# Changes to a minibinder against a DUF2442 domain-containing protein

The target is a DUF2442 domain-containing protein from Pseudomonadota.

Target sequence: MTPDVTQAQALQNFELLVTFADGEQRRFSMLPYLKYPAYQGLRDLGKFAQAHVSNGTVAWDDEIDISPDTLYIAGQTVSSECNLNLNL

Starting binder sequence: SMLYAMQMASNLVYMLKMPGDEEVKNELRELIIKHSPEGEKAIKELEENGKEVLLYEVLVEAVKKHEKEFEEVLNKFIDTVDPEDVKNN

Structure prediction before any mutation:
Amino acid sequence: MTPDVTQAQALQNFELLVTFADGEQRRFSMLPYLKYPAYQGLRDLGKFAQAHVSNGTVAWDDEIDISPDTLYIAGQTVSSECNLNLNL
Amino acid sequence: SMLYAMQMASNLVYMLKMPGDEEVKNELRELIIKHSPEGEKAIKELEENGKEVLLYEVLVEAVKKHEKEFEEVLNKFIDTVDPEDVKNN
Repeated sequence: MTPDVTQAQALQNFELLVTFADGEQRRFSMLPYLKYPAYQGLRDLGKFAQAHVSNGTVAWDDEIDISPDTLYIAGQTVSSECNLNLNL
Repeated sequence: SMLYAMQMASNLVYMLKMPGDEEVKNELRELIIKHSPEGEKAIKELEENGKEVLLYEVLVEAVKKHEKEFEEVLNKFIDTVDPEDVKNN
């Protein structure tokens, strides 16, 4: 149902920019998740910056990942007019 | 390191800009004022005028000298973040 993730980029302030196989993009904040045990390691900015695509999901290592369903459904849609305003 | 201080300063500025637990934010404001000669001015410029550059500069210097205190405050803030205060939808 949810398309696979095809690109993932760590942004400032614990945000992700995620691109899906259908061409959709989402900006998603990990901030509300950093208090949960599974994600507490991502408070380390060096580790957070290692966000990458793994098997159609976003992962940081073998133990930390996040479902494409969460990112696609809950993430903030990126406007086509605003896509070029990303600070990369 | 300088890179770490710059990243922490960015996160602390962001913390003051977003909705959140006011007691924790006050703890941050007090820590800034305690450790920075221009801390109170920098906070006012952000909160009254939306100008964050001075606060960022103040925090880079303060974090370099007092890293663990600022880490503790940021961690308290992260522990109290309300998902409804973050725009993910």

Every structure here is computed, and every verdict on binding rests on a prediction of interface quality, not on a measurement.

## p.Val86Ala

The first mutant carries p.Val86Ala, in the binder's sixth helix, and is predicted to destabilize the complex relative to the starting design, which serves as the template. Val86 rests against the ring of target Pro32, whereas the alanine mutant cannot be placed reliably on the target. Alanine lacks valine's two methyl branches, so it probably leaves this nonpolar surface less well covered. The change is dropped.

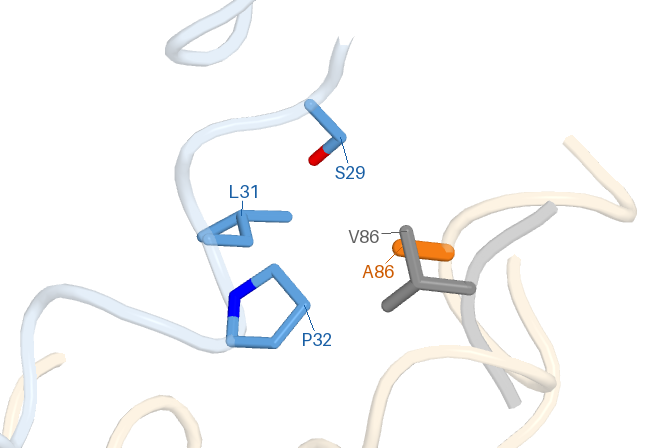
The p.Val86Ala change near target Ser29, Leu31 and Pro32, with the old side chain in gray, the new one in orange and target residues in blue. Here and below, any dashes link polar atoms that lie close in one sampled model; the text counts only contacts that most of the models share.

## p.Asp79Trp

With p.Asp79Trp, in the binder's fifth helix, computed binding goes down sharply. In the template, Asp79 forms a salt bridge with target Arg43. Tryptophan removes the negative charge and puts a bulky ring system in its place, and no dependable binding arrangement emerges. Either the lost charge pair or crowding could be responsible. The template keeps its aspartate.

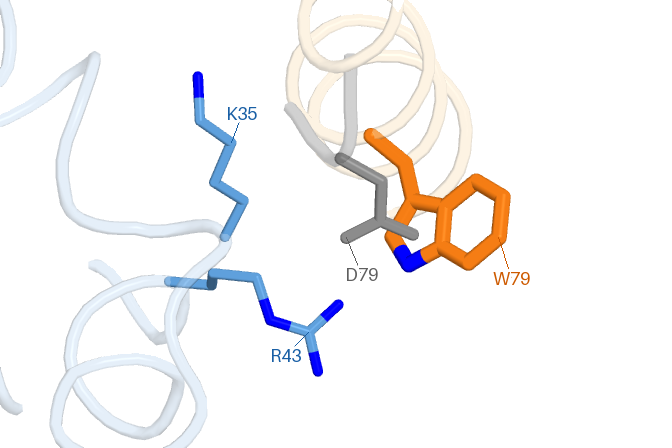
The p.Asp79Trp change, shown with target Lys35 and Arg43.

## p.Asn88Glu

Near the binder's C terminus, p.Asn88Glu is predicted to be tolerated, with no real gain or loss. Asn88 lies against target Phe28 and Ser29 and hydrogen-bonds to the Ser29 backbone. Glu88 gives this up and only grazes target Gln76. Elsewhere, binder Asp82 gains a salt bridge with target Lys35, and binder Val86 reaches target Ser29. These new interactions may offset the lost ones. The template stays as it is.

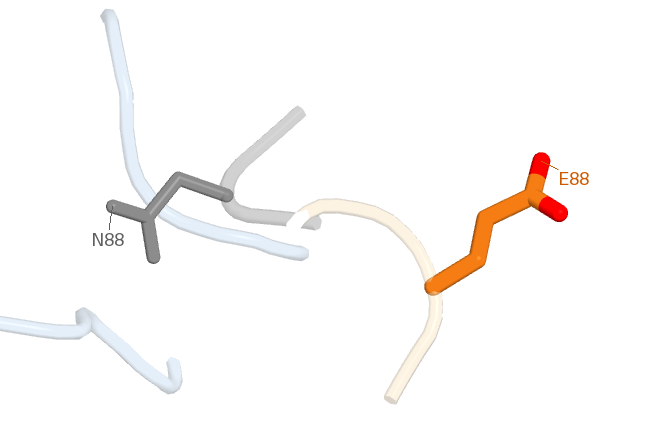
The p.Asn88Glu change, with the old binder laid onto the new pose and no target residue near enough to be drawn.

## p.Ile78Val and p.Val81Met

When p.Ile78Val is combined with p.Val81Met, the modelled interface deteriorates severely. Binder Ile78, in the fifth helix, sits against target Leu34 and Arg43. Binder Val81, in the following loop, covers target Leu31 and Pro32 and makes a backbone hydrogen bond to target Lys35.

The mutant has no trustworthy placement on the target. Shortening residue 78 could leave a gap, while a long methionine could displace the loop and its hydrogen bond. The two effects cannot be separated, and neither change is kept.

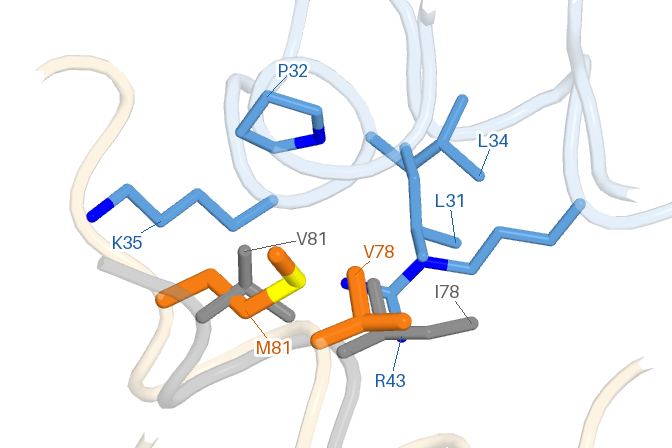
The p.Ile78Val and p.Val81Met changes among target Leu31, Pro32, Leu34, Lys35 and Arg43.

## p.Asn11Ile and p.Ile78Thr

The pair p.Asn11Ile and p.Ile78Thr is predicted to be highly damaging. Asn11, in the binder's first helix, lies against target Phe14, and Ile78 meets target Leu34 and Arg43. How the replacements would sit is unresolved, because the model of the complex is too uncertain.

Threonine is smaller and more polar than isoleucine, a plausible mismatch for a leucine neighbour. Isoleucine at position 11 might seem suited to an aromatic ring, but its own effect is hidden in the pair. Both changes are discarded.

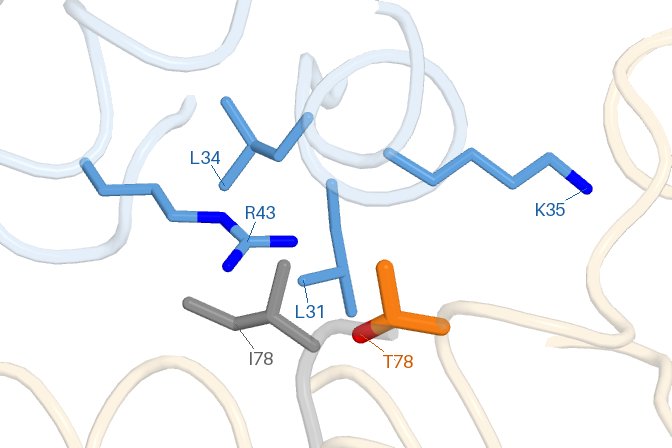
The p.Ile78Thr change beside target Leu31, Leu34, Lys35 and Arg43.

## p.Ile78Leu

On its own, p.Ile78Leu is predicted to stabilize the complex. Leu78 keeps the same target partners, Leu34 and Arg43, and binder Asn89 now also nestles against target Ala74.

Leucine has the size and nonpolar character of isoleucine but branches one carbon farther from the backbone. That shape may fit this site better, and leucine is also generally more comfortable in a helix. Isoleucine, valine and threonine all branch at the beta carbon, although the latter two appear only alongside other changes. This mutant becomes the template.

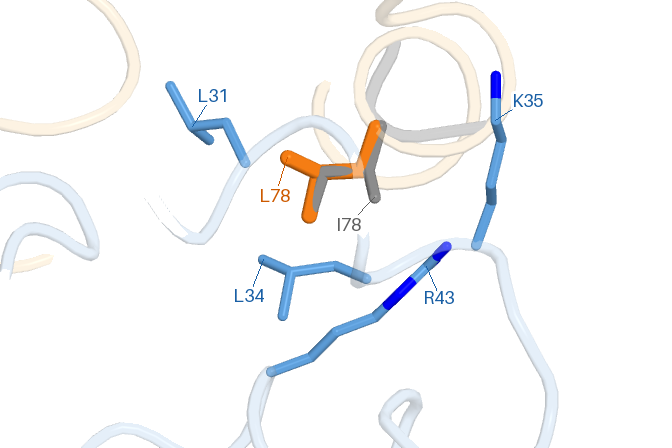
The p.Ile78Leu change with target Leu31, Leu34, Lys35 and Arg43 around it.

## p.Pro83Leu

Computed binding stays about level with p.Pro83Leu, at the start of the binder's sixth helix. Pro83 sits against target Pro32, while Leu83 only brushes Pro32 and neighbouring Tyr33. Binder Asn88 also loses its contacts with target Phe28 and Ser29, including the hydrogen bond.

A larger nonpolar side chain thus brings no evident benefit when it makes only glancing contact. The result also suggests again that the Asn88 interactions are dispensable. The change is not adopted.

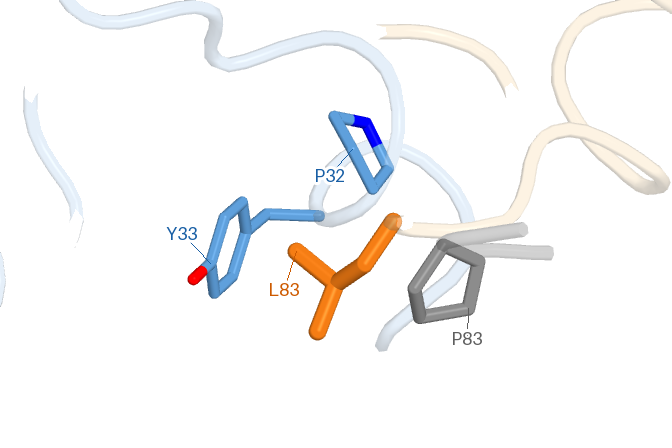
The p.Pro83Leu change facing target Pro32 and Tyr33.

## p.Ala5Pro and p.Pro83Glu

The modelled interface improves with p.Ala5Pro and p.Pro83Glu together. Position 5, in the binder's first helix, has no lasting contact with the target as either alanine or proline. Glu83 preserves the contact with target Pro32 and adds a hydrogen bond to target Tyr33. Binder Asn88 again lets go of target Phe28 and Ser29.

Glutamate can lay its methylene groups against a ring while its carboxylate accepts a hydrogen bond, which offers a reasonable explanation. An indirect effect of Pro5 on the first helix cannot be excluded, however. Both changes enter the template.

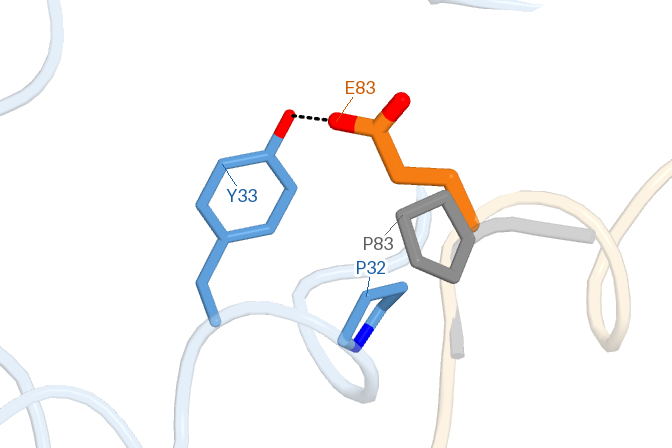
The p.Pro83Glu change next to target Pro32 and Tyr33.

## p.Gln7Leu and p.Val86Leu

Introducing p.Gln7Leu with p.Val86Leu makes computed binding go down. In the binder's first helix, Leu7 contacts target Leu45 just as Gln7 does. In the current template Val86 spans target Ser29, Leu31 and Pro32, but Leu86 retains only Ser29 and Pro32.

Losing Leu31 despite a larger side chain suggests that shape matters at position 86, where alanine also fares worse than valine. The change at position 7 may contribute too. Neither is carried forward.

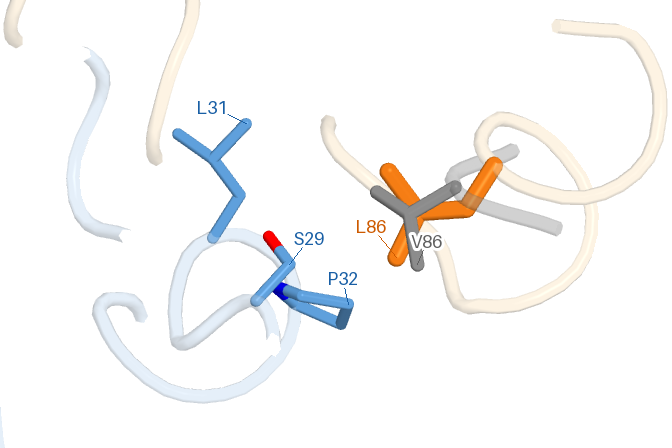
The p.Val86Leu change against target Ser29, Leu31 and Pro32.

## p.Val86Asn and p.Asn88Asp

Two changes in the sixth helix, p.Val86Asn and p.Asn88Asp, are predicted to destabilize the complex greatly. Asn86 holds on to target Pro32 but loses Ser29 and Leu31. Binder Asn88, which by now only skims target Gln76, becomes an aspartate with no persistent target partner.

A polar amide is a poor substitute for valine on a largely nonpolar patch, so position 86 is the likelier cause, although the added charge at 88 is not tested separately. The template is unchanged.

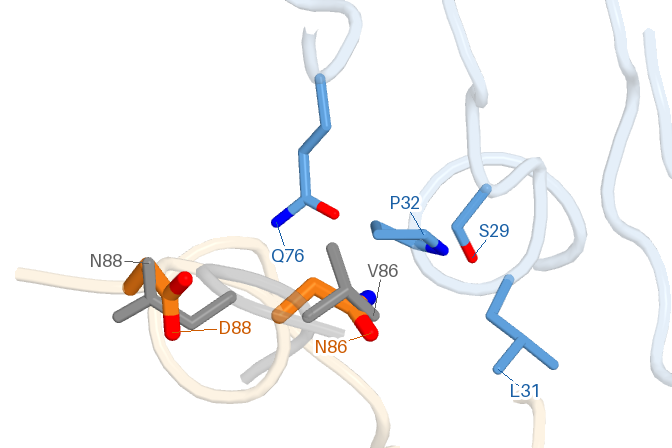
The p.Val86Asn and p.Asn88Asp changes, with target Ser29, Leu31, Pro32 and Gln76.

## p.Tyr56Phe

In the binder's fourth helix, p.Tyr56Phe is predicted to be tolerated, leaving binding essentially the same. Neither tyrosine nor phenylalanine keeps up a contact with the target. The change preserves the aromatic ring and removes only a hydroxyl, so a neutral result is understandable. Tyr56 remains in the template.

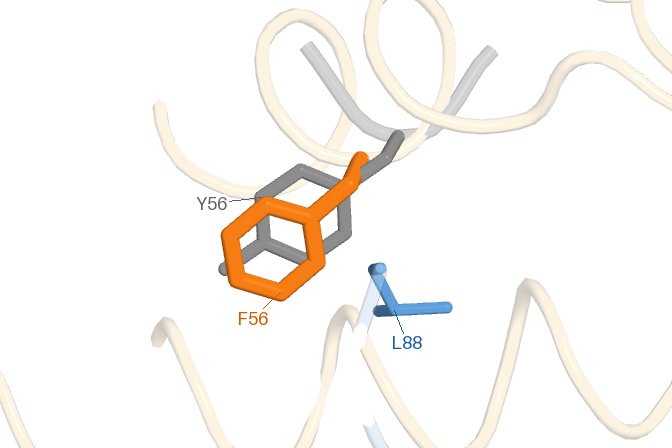
The p.Tyr56Phe change, drawn with target Leu88.

## p.Asn75Val

The mutant with p.Asn75Val, in the fifth helix, shows a steep fall in computed binding. Binder Asn75 is linked to target Arg43 by a backbone hydrogen bond, and with valine the binder finds no convincing position on the target.

A backbone bond need not depend on the side chain, so the contacts alone do not explain the size of the loss. Valine's branching may disturb the local helix geometry, or a polar residue may simply suit the arginine's surroundings better. The change is rejected.

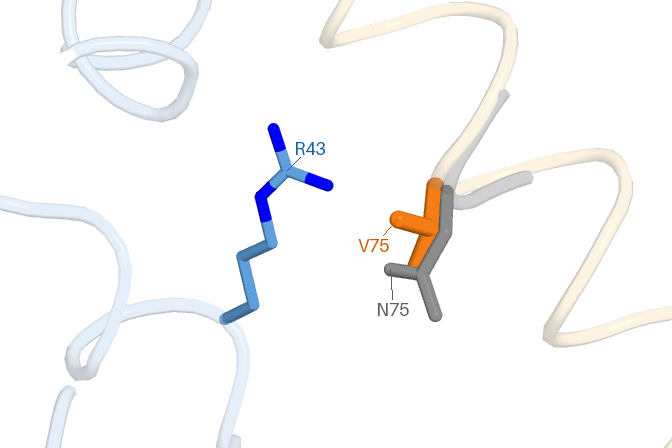
The p.Asn75Val change near target Arg43, with the mutant laid onto the earlier design's pose.

## p.Asp79Trp on the current template

Applied to the template that now contains Pro5, Leu78 and Glu83, p.Asp79Trp is again predicted to be severely damaging. Binder Asp79 still pairs with target Arg43, and the tryptophan mutant again yields no reliable complex. The intervening changes evidently do not compensate, which supports the inference that a small acidic residue suits this position. Asp79 stays.

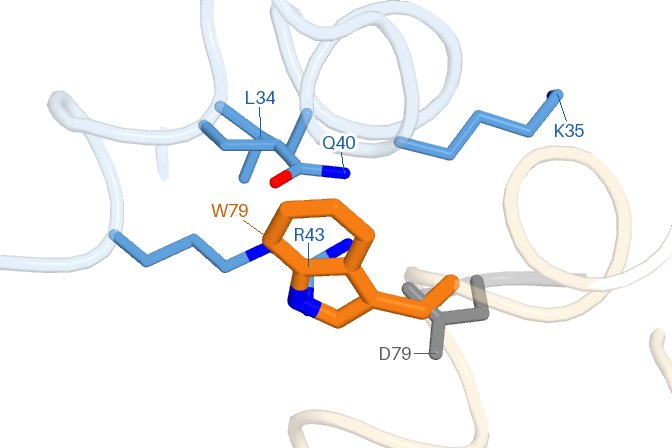
The p.Asp79Trp change with target Leu34, Lys35, Gln40 and Arg43, the mutant being laid onto the earlier design's pose.

## p.Asp82Ser and p.Glu83Phe

The combination of p.Asp82Ser and p.Glu83Phe is predicted to be advantageous. Asp82, in the binder loop before the sixth helix, forms a salt bridge with target Lys35, whereas Ser82 has only fleeting contact with Lys35 and Pro32. Phe83 gives up glutamate's hydrogen bond to target Tyr33 but lies against target Pro32, Tyr33 and Tyr36.

A broad aromatic side chain is well suited to this cluster of rings and may engage it more fully than leucine does. That could outweigh the lost polar interactions, though serine's share is not isolated. Both changes pass into the template.

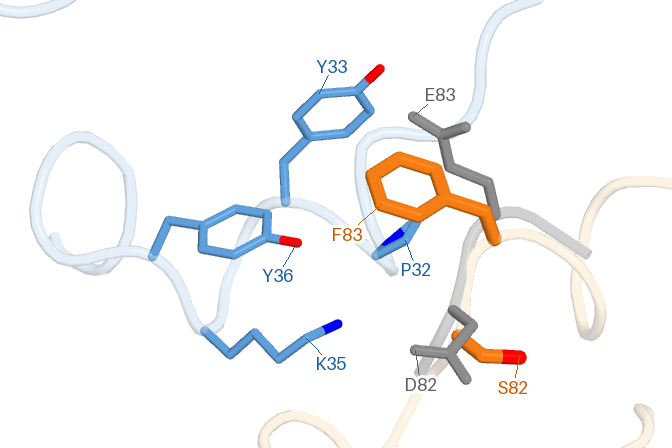
The p.Glu83Phe and p.Asp82Ser changes alongside target Pro32, Tyr33, Lys35 and Tyr36.

## p.Asn11Glu and p.Val86Asn

With p.Asn11Glu and p.Val86Asn, the modelled interface deteriorates drastically. In the template, binder Asn11 meets target Phe14, and binder Val86 covers target Ser29, Leu31 and Pro32. The mutant's placement is too doubtful to assign new contacts.

A carboxylate beside a phenyl ring and an amide on a nonpolar patch could each be costly. Asn86 now appears in two strongly unfavorable pairs, which casts suspicion on it without clearing Glu11. Neither change is retained.

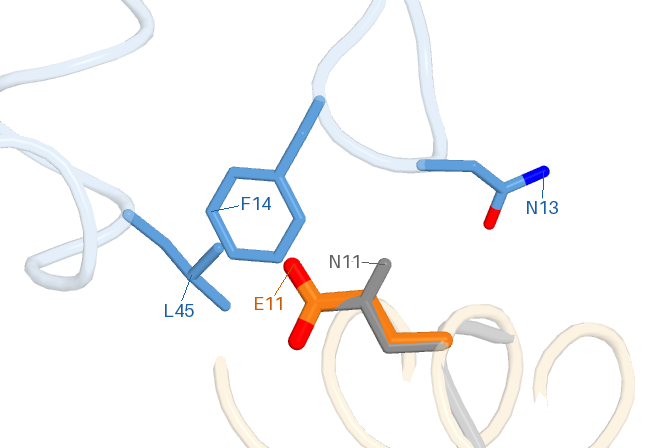
The p.Asn11Glu change near target Asn13, Phe14 and Leu45, with the mutant laid onto the earlier design's pose.

## p.Met8Val

For p.Met8Val, in the binder's first helix, computed binding hardly moves. Methionine and valine alike make only marginal contact with target Leu45. The position seems to lie at the rim of the interface, where exchanging these nonpolar side chains matters little. The template keeps Met8.

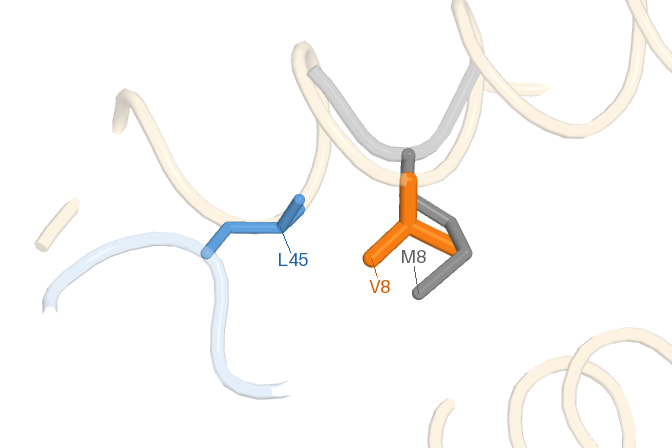
The p.Met8Val change beside target Leu45.

## The resulting design

The best design overall is the template produced by p.Asp82Ser and p.Glu83Phe. Relative to the start it carries p.Ala5Pro, p.Ile78Leu, p.Asp82Ser and p.Pro83Phe. Its predicted binding is far better than the starting design's, and its interface is modelled with confidence.

Final binder sequence: SMLYPMQMASNLVYMLKMPGDEEVKNELRELIIKHSPEGEKAIKELEENGKEVLLYEVLVEAVKKHEKEFEEVLNKFLDTVSFEDVKNN

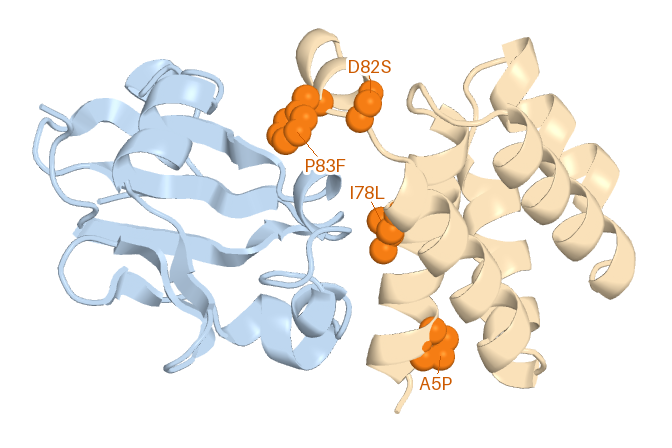
The whole final complex, with the target in pale blue, the binder in pale orange and side chains that differ from the start as orange spheres.

## What the predictions favor for this target

The predictions favor a binder whose residues 75 to 86 fit closely against the target's Ser29 to Tyr36 stretch and Arg43. Around the arginine, they favor Asn75 with its backbone hydrogen bond, acidic Asp79 for the salt bridge, and nonpolar Leu78, which also meets target Phe14 and Leu34.

Around target Pro32, compact valines appear suitable at binder positions 81 and 86. Both also cover target Leu31, and Val81 makes a backbone hydrogen bond to Lys35. Binder position 83 does best in a design with phenylalanine against target Pro32, Tyr33 and Tyr36, accompanied by Ser82.

The binder's first helix and following loop complete the interface, though their preferences are less well explored. Tyr4 and Gln7 meet target Leu45, Ser10 hydrogen-bonds to target Asn13, and Asn11 rests on target Phe14. Binder Tyr14 contacts target Asn13 and Leu31, and Met18 also reaches Leu31. The single changes tried at binder positions 8, 56 and 88 make little predicted difference.

The clearest changes to avoid are valine at 75, tryptophan at 79 and alanine at 86. With less certainty, because they occur only in pairs, the predictions also discourage smaller or polar residues at 78, methionine at 81, leucine or asparagine at 86, leucine at 7, aspartate at 88, and isoleucine or glutamate at 11.